Interface edits in a minibinder for a DUF4913 domain-containing protein

The target was a DUF4913 domain-containing protein from Actinomycetes.

Target sequence: MIVEFGSADDPATETHQGAEKERPLCFPNAGAWVEGWLLPHYRRNPATRRWDPQWWRYEEVGTVLEALWESWEQVRWGDAMASTAWFRDYLWPIMDRLTDPDGPFWDYDPPRSTDVPPQWAVTPAPRGWF

Starting binder sequence: SSGPSKAEQDAMFDIKQSVWDEYQDKLEAAVRRGDDARKEELTEELMAELKRRLAPYGRKGGLVEDRMRRILRYQLEQAAAQ

Structure prediction before any mutation:
């Protein structure tokens, strides 16, 4: 990928002429964040929750998790109260809705197992998908 | 009513990818040349084709169309930045 982030139509994003408000991203995209941070830190009983390892094929899930990742990147620069509120207001409500048996994964037939896995599985998206 | 089934999710995903694959290089080239008229023409063609192929999915296809508009905004801004 040879394209760099920026806007040719927004002179405020030019170097030295505009305010540089962007902070370094910890993850390059939502896919990397889901695999590297979300799933290691979000674990639930698979008997009551649904998660397809190919989550990125679900348009609603992809849209929402990209937004959640972007909010995580922003809140990590905040104080401890901002971090706590992010879990309460963003992580838990959003993931609870996405993994609800009646949510976007409702028609996914999960593996038959009552064991809680150490981490939910993920299938990497094709290169350049994000 | 429920959201899309797994089969519908897969089909709509494949449609979105197929349409993007058809237009991606042409759009990026127009952006790099600064050809705004061509960029707008190609964008309209892309969205019309996407809408046509998603028509059998009714409202379920709307989020796919919205996601494509976000892809167009972000990806083409990246191409313009070089």
């Amino acid at each position: 990928m040879i394209v760099e982030f920026g806007s040719a139509d927004d002179p405020a994003t030019e170097t030295h002429q505009g305010a540089e408000k962007e902070r370094p991203l910890c993850f390059p995209n939502a896919g990397a964040w889901v695999e590297g941070w979300l799933l290691p830190h979000y674990r639930r009983n698979p008997a009551t929750r649904r998660w397809d390892p190919q989550w990125w094929r679900y348009e609603e899930v992809g849209t929402v998790l990209e937004a959640l990742w972007e909010s995580w990147e922003q809140v990590r620069w905040g104080d401890a109260m901002a971090s706590t509120a992010w879990f309460r207001d963003y992580l838990w409500p959003i993931m609870d809705r996405l993994t609800d048996p009646d949510g976007p994964f409702w028609d996914y037939d999960p593996p038959r197992s009552t064991d809680v896995p150490p981490q939910w599985a993920v299938t990497p998206a094709p290169r350049g998908w994000f | 009513s429920s959201g899309p089934s797994k089969a519908e999710q897969d089909a709509m995903f494949d449609i979105k990818q197929s349409v993007w694959d058809e237009y991606q290089d042409k759009l990026e080239a127009a952006v790099r040349r600064g050809d705004d008229a061509r960029k707008e023409e190609l964008t309209e063609e892309l969205m019309a084709e996407l809408k046509r192929r998603l028509a059998p999915y009714g409202r379920k296809g709307g989020l796919v169309e919205d996601r494509m508009r976000r892809i167009l905004r972000y990806q083409l801004e990246q191409a313009a930045a070089q």

All structures and effects described here came from computation, and none was measured in an experiment.

1. D14N+R67M was predicted to diminish binding sharply relative to the starting design. Binder D14, on helix 1, had formed a salt bridge with target R57. Binder R67, on helix 3, had paired with target E59 and E66 while lying against G62 and T63. Both replacements were neutral, and the candidate could not be placed reliably on the target. Lost charge pairing was a likely cause, though the share of each edit was unknown.

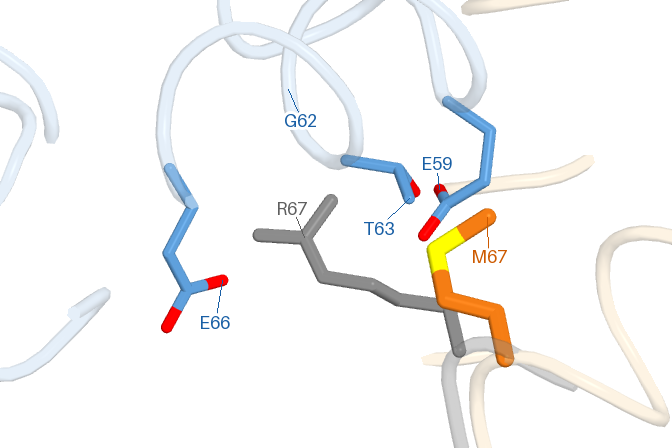
R67M overlaid on the earlier pose, with the old side chain in gray, the new one in orange and target E59, G62, T63 and E66 in blue. Each close-up shows one of several predicted models, with close polar atoms joined by dashes; the description keeps to bonds found in a majority of the models.

2. F13L+D14W+K16Y+R67Q also diminished predicted binding greatly. Binder F13 had rested against target W56, R57 and W129, and binder K16 had formed a salt bridge with target E59. The edits removed the ring at position 13 and the charges at 14, 16 and 67. No dependable complex emerged to show whether the new aromatic side chains offered anything in return.

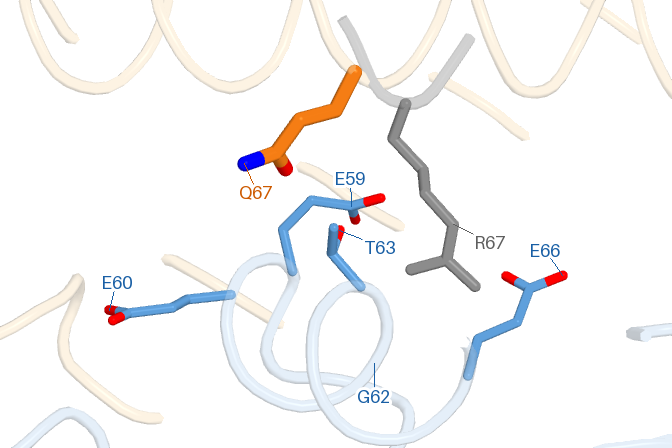
R67Q overlaid on the earlier pose, beside target E59, E60, G62, T63 and E66.

3. With K16I+R67Q+A79Y+Q82K, predicted binding was much diminished. Binder A79 and Q82, near the C-terminus, had made no lasting contact, whereas K16 and R67 had converged on target E59 from separate helices. Glutamine can donate hydrogen bonds, but neither it nor isoleucine offsets an acid's charge, which may explain why the candidate found no clear binding mode.

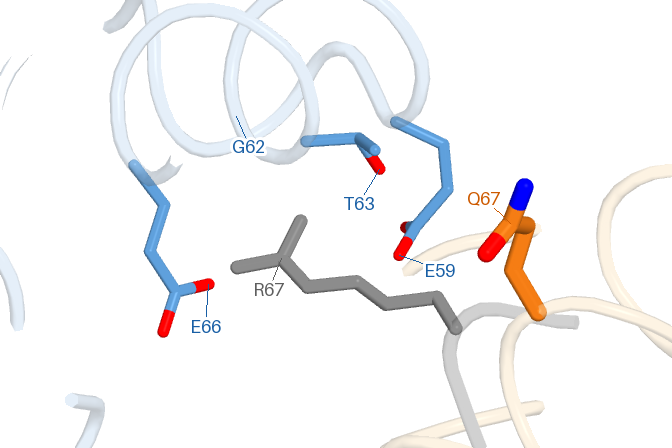
R67Q superimposed on the earlier pose, near target E59, G62, T63 and E66.

4. Q9L+L63V was predicted to diminish binding severely. Binder Q9 had leaned on target Y58, and binder L63, on helix 3, on target E59 and E60. Leucine removed the polar amide at position 9, and valine shortened the reach of position 63 while being less suited to a helix. The candidate's placement was uncertain, and the old contacts did not readily explain so large a loss.

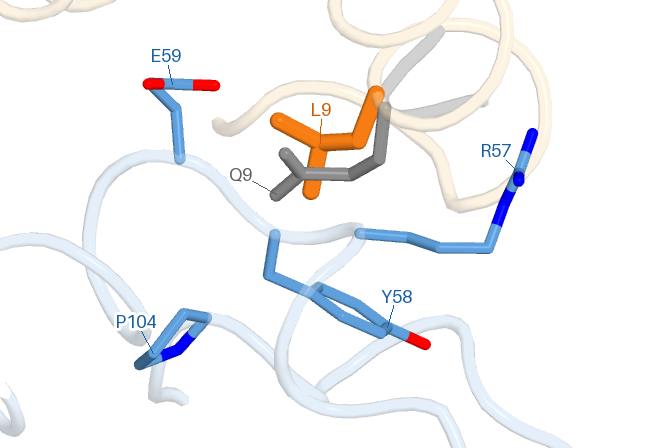
Q9L overlaid on the earlier pose, among target R57, Y58, E59 and P104.

5. S5T+Q9N+D10Y was predicted to boost binding greatly, and the candidate became the best design so far. Binder T5 kept the loop's contact with target W106 and D107, and N9 stayed against target Y58. Binder Y10 gave up the aspartate's salt bridge to target R57, but lay against D52, Q54, R57 and Y58 and hydrogen-bonded to D52 and Q54. The binder shifted, and its K6 met target Y108 while leaving D52, Y58 and the like charge of R57. A ring with a polar tip plausibly suited this mixed aromatic and polar patch, although Y10 was not tested alone.

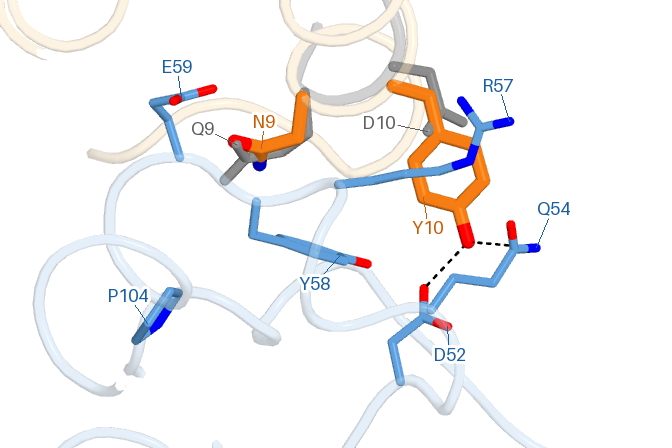
D10Y and Q9N with target D52, Q54, R57, Y58, E59 and P104.

6. P4H+N9Y+Y10M, made on that new design, strongly diminished predicted binding. Binder P4 had made a backbone hydrogen bond to target W106, and N9 and Y10 had both touched target Y58. Methionine could not reproduce the tyrosine's hydrogen bonds, while losing proline may have loosened the loop and a ring at position 9 may have crowded the site. Without a trustworthy structure, these remained inferences.

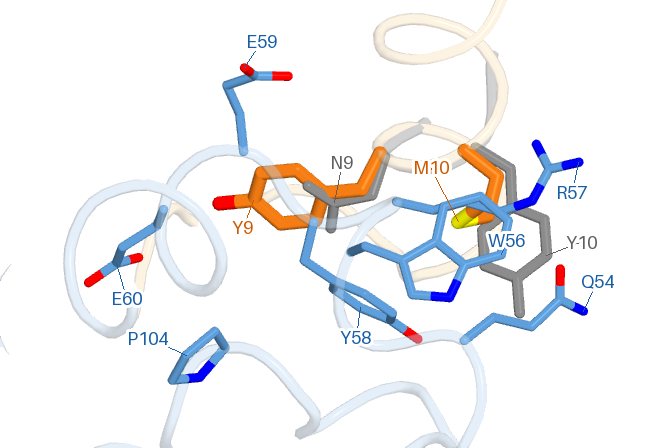
Y10M and N9Y overlaid on the earlier pose, near target Q54, R57, Y58 and P104.

7. Y10N+F13A+K16Q+L63R left predicted binding far below that of the best design so far. Helix 1 lost the binder rings that had covered target R57 and its neighbours, along with the lysine paired with target E59. Arginine at binder position 63 might have complemented target E59 and E60, but the candidate had no settled orientation in which to judge that.

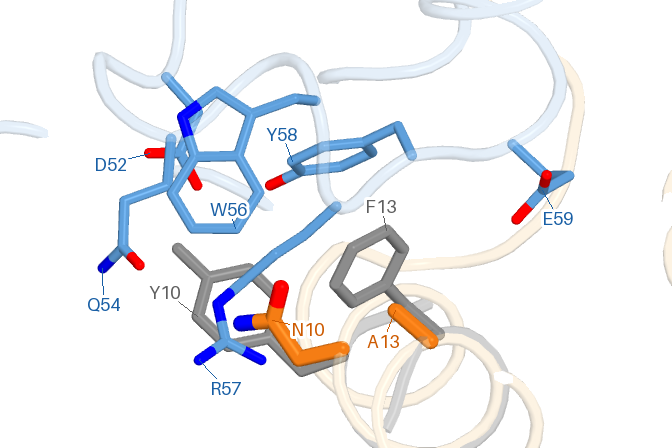
Y10N and F13A superimposed on the earlier pose, with target D52, Q54, W56, R57 and Y58.

8. F13Y+Q17M was predicted to boost binding, and both edits were carried forward. Binder Y13 lay against target W56 and R57, as the phenylalanine had, keeping the ring and adding a hydroxyl. Binder position 17 made no persistent contact just before or after the edit. The contacts therefore did not explain the gain or show which edit supplied it.

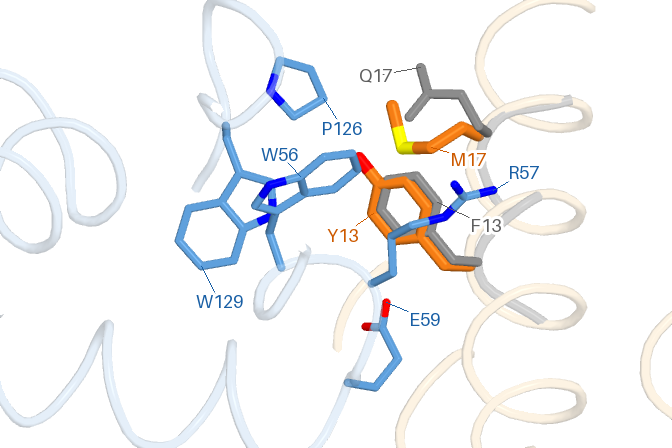
F13Y and Q17M with the old binder overlaid on the new pose, near target W56, R57, P126 and W129.

9. T5N+Y10N+Y13E was predicted to diminish binding by a wide margin. Binder T5 had touched target W106 and D107, while Y10 and Y13 had covered the stretch around target R57. Glutamate could in principle pair with that arginine, yet no credible complex formed. Smaller polar side chains probably could not replace the broad surfaces of the rings.

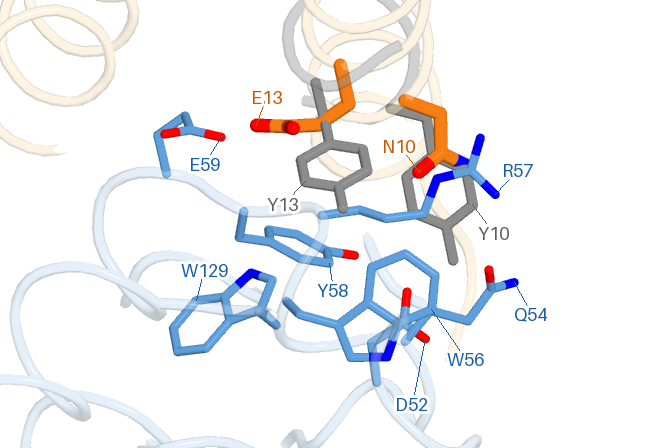
Y10N and Y13E overlaid on the earlier pose, beside target Q54, W56, R57, Y58 and W129.

10. For Y10K+D14E, the prediction was heavily diminished binding. Lysine replaced the binder's ring with a positive charge near target R57, and glutamate lengthened the binder acid that had paired with the same arginine. Repulsion and altered salt-bridge geometry were both possible, but the modelled arrangement was too uncertain to distinguish them.

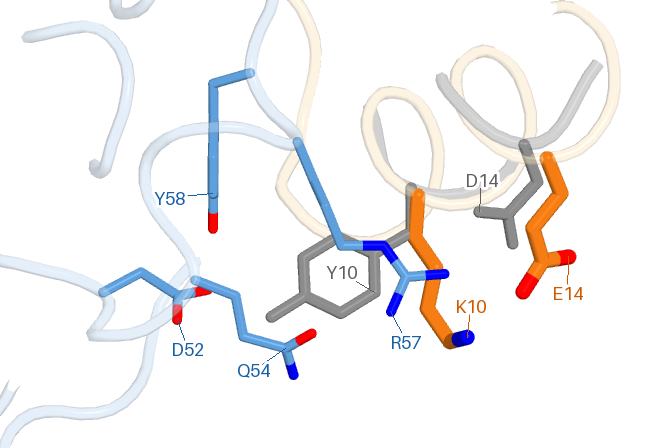
Y10K and D14E superimposed on the earlier pose, with target D52, Q54, R57 and Y58.

11. K6E+L63R diminished predicted binding steeply. Binder K6 had rested on target D107 and Y108, with a backbone hydrogen bond to D107, so reversing its charge may have set one acid against another. Arginine also replaced the compact, nonpolar binder L63 beside target E59 and E60. Either edit could have accounted for the lack of a well-defined complex.

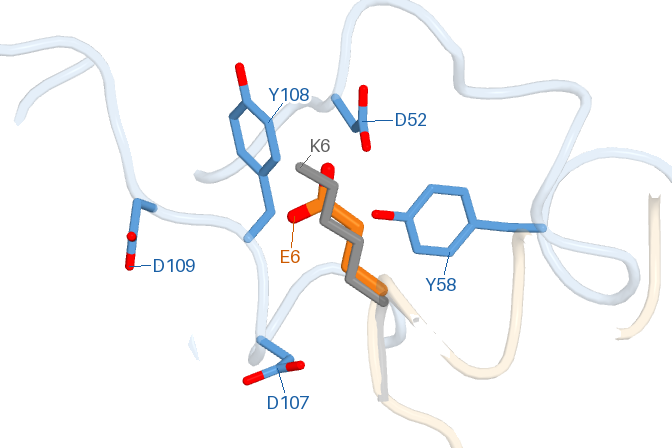
K6E overlaid on the earlier pose, near target D52, Y58, D107, Y108 and D109.

12. P4A+N9K+Y10Q+L63T was expected to diminish binding greatly. The edits touched the binder's loop at target W106, its helix 1 at target Y58 and its helix 3 at target E59 and E60. Glutamine at position 10 retained hydrogen-bonding groups but lacked a ring, and threonine offered less nonpolar surface than leucine. The candidate did not dock convincingly, and no single cause could be separated.

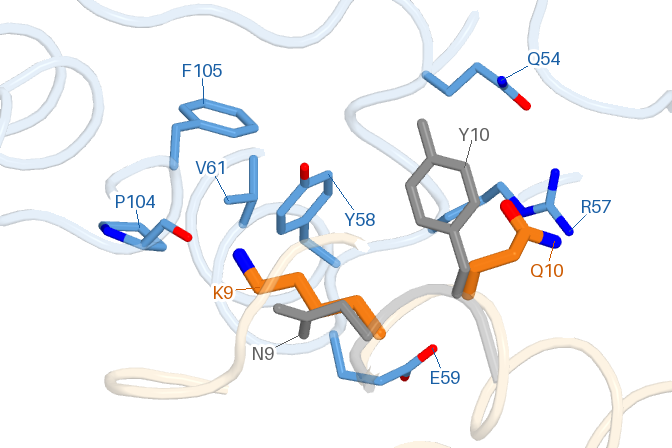
Y10Q and N9K overlaid on the earlier pose, among target Q54, R57, Y58, E59 and P104.

13. G3R+Y10F+K16F+Y74L brought a large fall in predicted binding. Binder G3 had made a backbone hydrogen bond to target W106, and binder Y74 had no regular partner. Phenylalanine at position 10 lacked the hydroxyl for bonding to target D52 and Q54, and at position 16 it removed the charge facing target E59. Those polar losses were plausible causes, but with four edits and no reliable placement, none could be singled out.

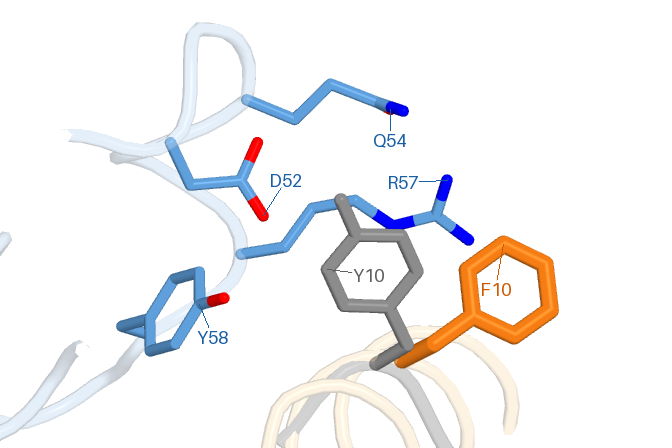
Y10F superimposed on the earlier pose, beside target D52, Q54, R57 and Y58.

14. Y10Q+R67V+R70P was predicted to diminish binding drastically. Binder R67 had formed salt bridges with target E59 and E66, and binder R70 with target E66 and E70. Both charges disappeared along with the Y10 ring, and proline, which lacks a backbone amide hydrogen, may also have distorted helix 3. The prediction yielded no clear position for the binder.

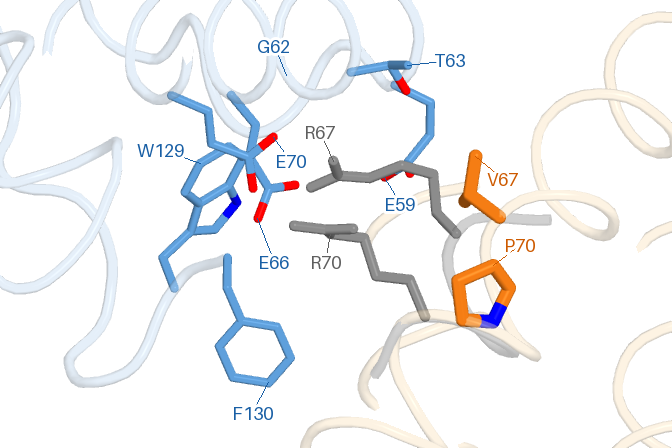
R67V and R70P overlaid on the earlier pose, with target E59, T63, E66 and E70.

15. Y10L+R70F greatly diminished predicted binding, although a defined complex remained. Binder L10 still touched target R57 and Y58 but lost the tyrosine's packing and hydrogen bonds with D52 and Q54. Binder F70 made no sustained contact where arginine had paired with target E66 and E70. A restored salt bridge from binder K6 to target D52 did not compensate, suggesting that nonpolar bulk was a poor substitute at one or both sites.

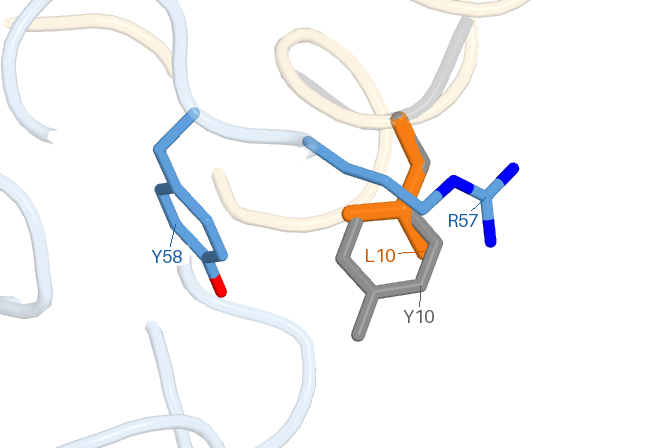
Y10L with the old binder overlaid on the new pose, against target R57 and Y58.

16. G3R+S18A+I71Q+L72V boosted predicted binding and gave the new best design so far. Binder R3 lay against target W106 and hydrogen-bonded to the backbone of D102. Binder Q71, unlike the isoleucine, reached target W129 and bonded to the backbone of F130. Binder V72 only grazed W129, and A18 had no consistent contact. Binder K16, W20 and M68 also closed around W129, while packing was lost between binder S1, Y10 and K16 and target W106, D52 and E59, respectively. Enclosing W129 and adding backbone bonds probably helped, but the gain belonged to the edits together.

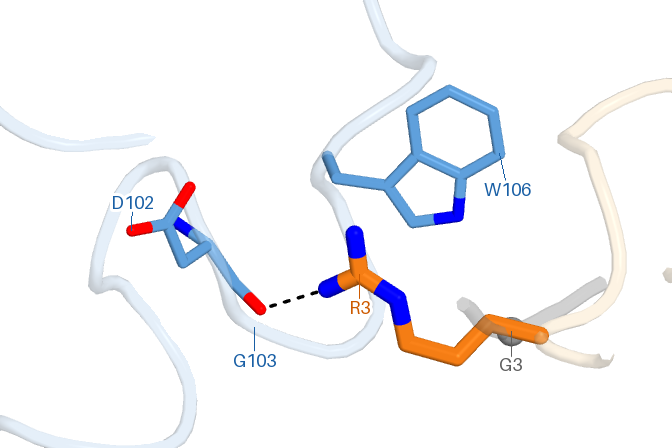
G3R with target D102, G103 and W106.

17. R3K+Y13D, made on the updated design, was predicted to diminish binding sharply. Binder Y13 by then touched target W56, R57 and W129 and hydrogen-bonded to the W129 backbone, a span that aspartate was probably too short to cover. Lysine kept the charge at binder position 3 but lacked arginine's flat, hydrogen-bonding head. No reliable complex was available to apportion the loss.

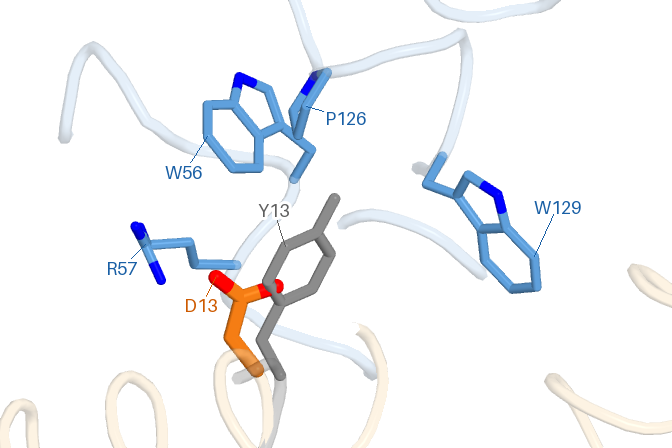
Y13D overlaid on the earlier pose, among target W56, R57, P126 and W129.

18. K6Q+A7V+V72G+Y74S was predicted to diminish binding, though less severely. Binder Q6 kept the backbone hydrogen bond to target D107 and the contact with Y108, but no longer packed against D107, which binder V7 only brushed, as alanine had. Binder G72 lost a marginal contact with target W129, and S74 lost the tyrosine's bond to the target P28 backbone. Bonds from binder Y13, R67 and Q71 to the target backbone at W129 and F130 also vanished. A looser hold on the target's C-terminus may have outweighed contacts regained with its D52, E59 and E70.

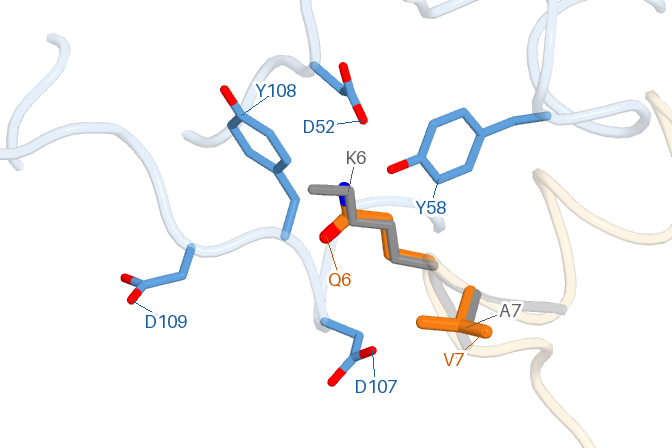
K6Q and A7V with target D52, Y58, D107, Y108 and D109.

19. R3S+A7I+R67E left predicted binding greatly diminished. Binder R67 had paired with target E59 and E66 and hydrogen-bonded to T63 and the F130 backbone, so a glutamate between those acids was likely to be repelled. Serine also lacked the reach of binder R3 toward target D102, while isoleucine added bulk near target D107. The candidate could not be positioned with confidence.

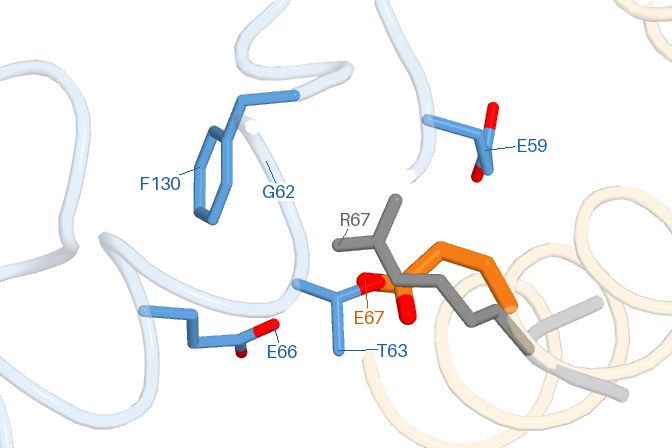
R67E superimposed on the earlier pose, near target E59, G62, T63, E66 and F130.

The best design overall was candidate 16, which carried G3R+S5T+Q9N+D10Y+F13Y+Q17M+S18A+I71Q+L72V. Its interface was modelled with confidence, and its predicted binding was far better than that of the start.

Final binder sequence: SSRPTKAENYAMYDIKMAVWDEYQDKLEAAVRRGDDARKEELTEELMAELKRRLAPYGRKGGLVEDRMRRQVRYQLEQAAAQ

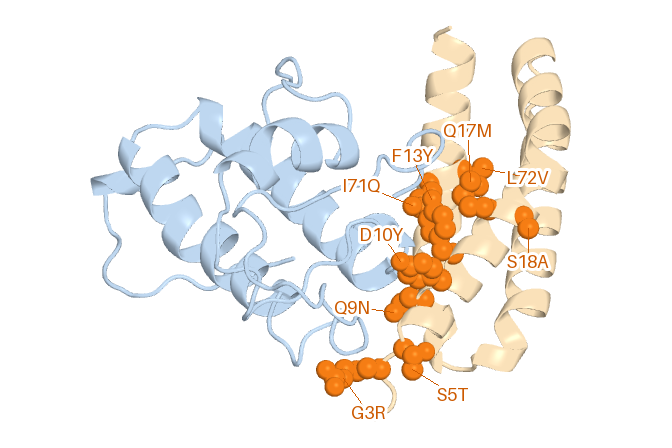
The final complex, with the target in pale blue, the binder in pale orange and side chains that differ from the start as orange spheres.

On binder helix 1, the predictions favored rings with polar tips: Y10 against target R57 and Y58 and bonding to D52 and Q54, and Y13 spanning target W56, R57 and W129. They also favored complementary charges, with binder D14 facing target R57, and binder K16, R67 and R70 facing the acidic helix that carries target E59 and E66. Binder L63 supplied nonpolar packing on that helix.

Around this core, the favored design engaged the target's loops. Binder residues 3 to 6 lay along target W106 to Y108, with R3 reaching the D102 backbone. Binder M17, W20, M68 and Q71 surrounded target W129, while the long polar side chains of binder Q71, Y74 and Q75 bonded to the target's backbone.

The predictions disfavored candidates that neutralized or reversed the binder's charges at 6, 14, 16, 67 or 70, replaced Y10 or L63, or removed the ring at 13. Every candidate combined edits, so these preferences were inferred from groups, with the most repeated support for keeping binder Y10 and R67.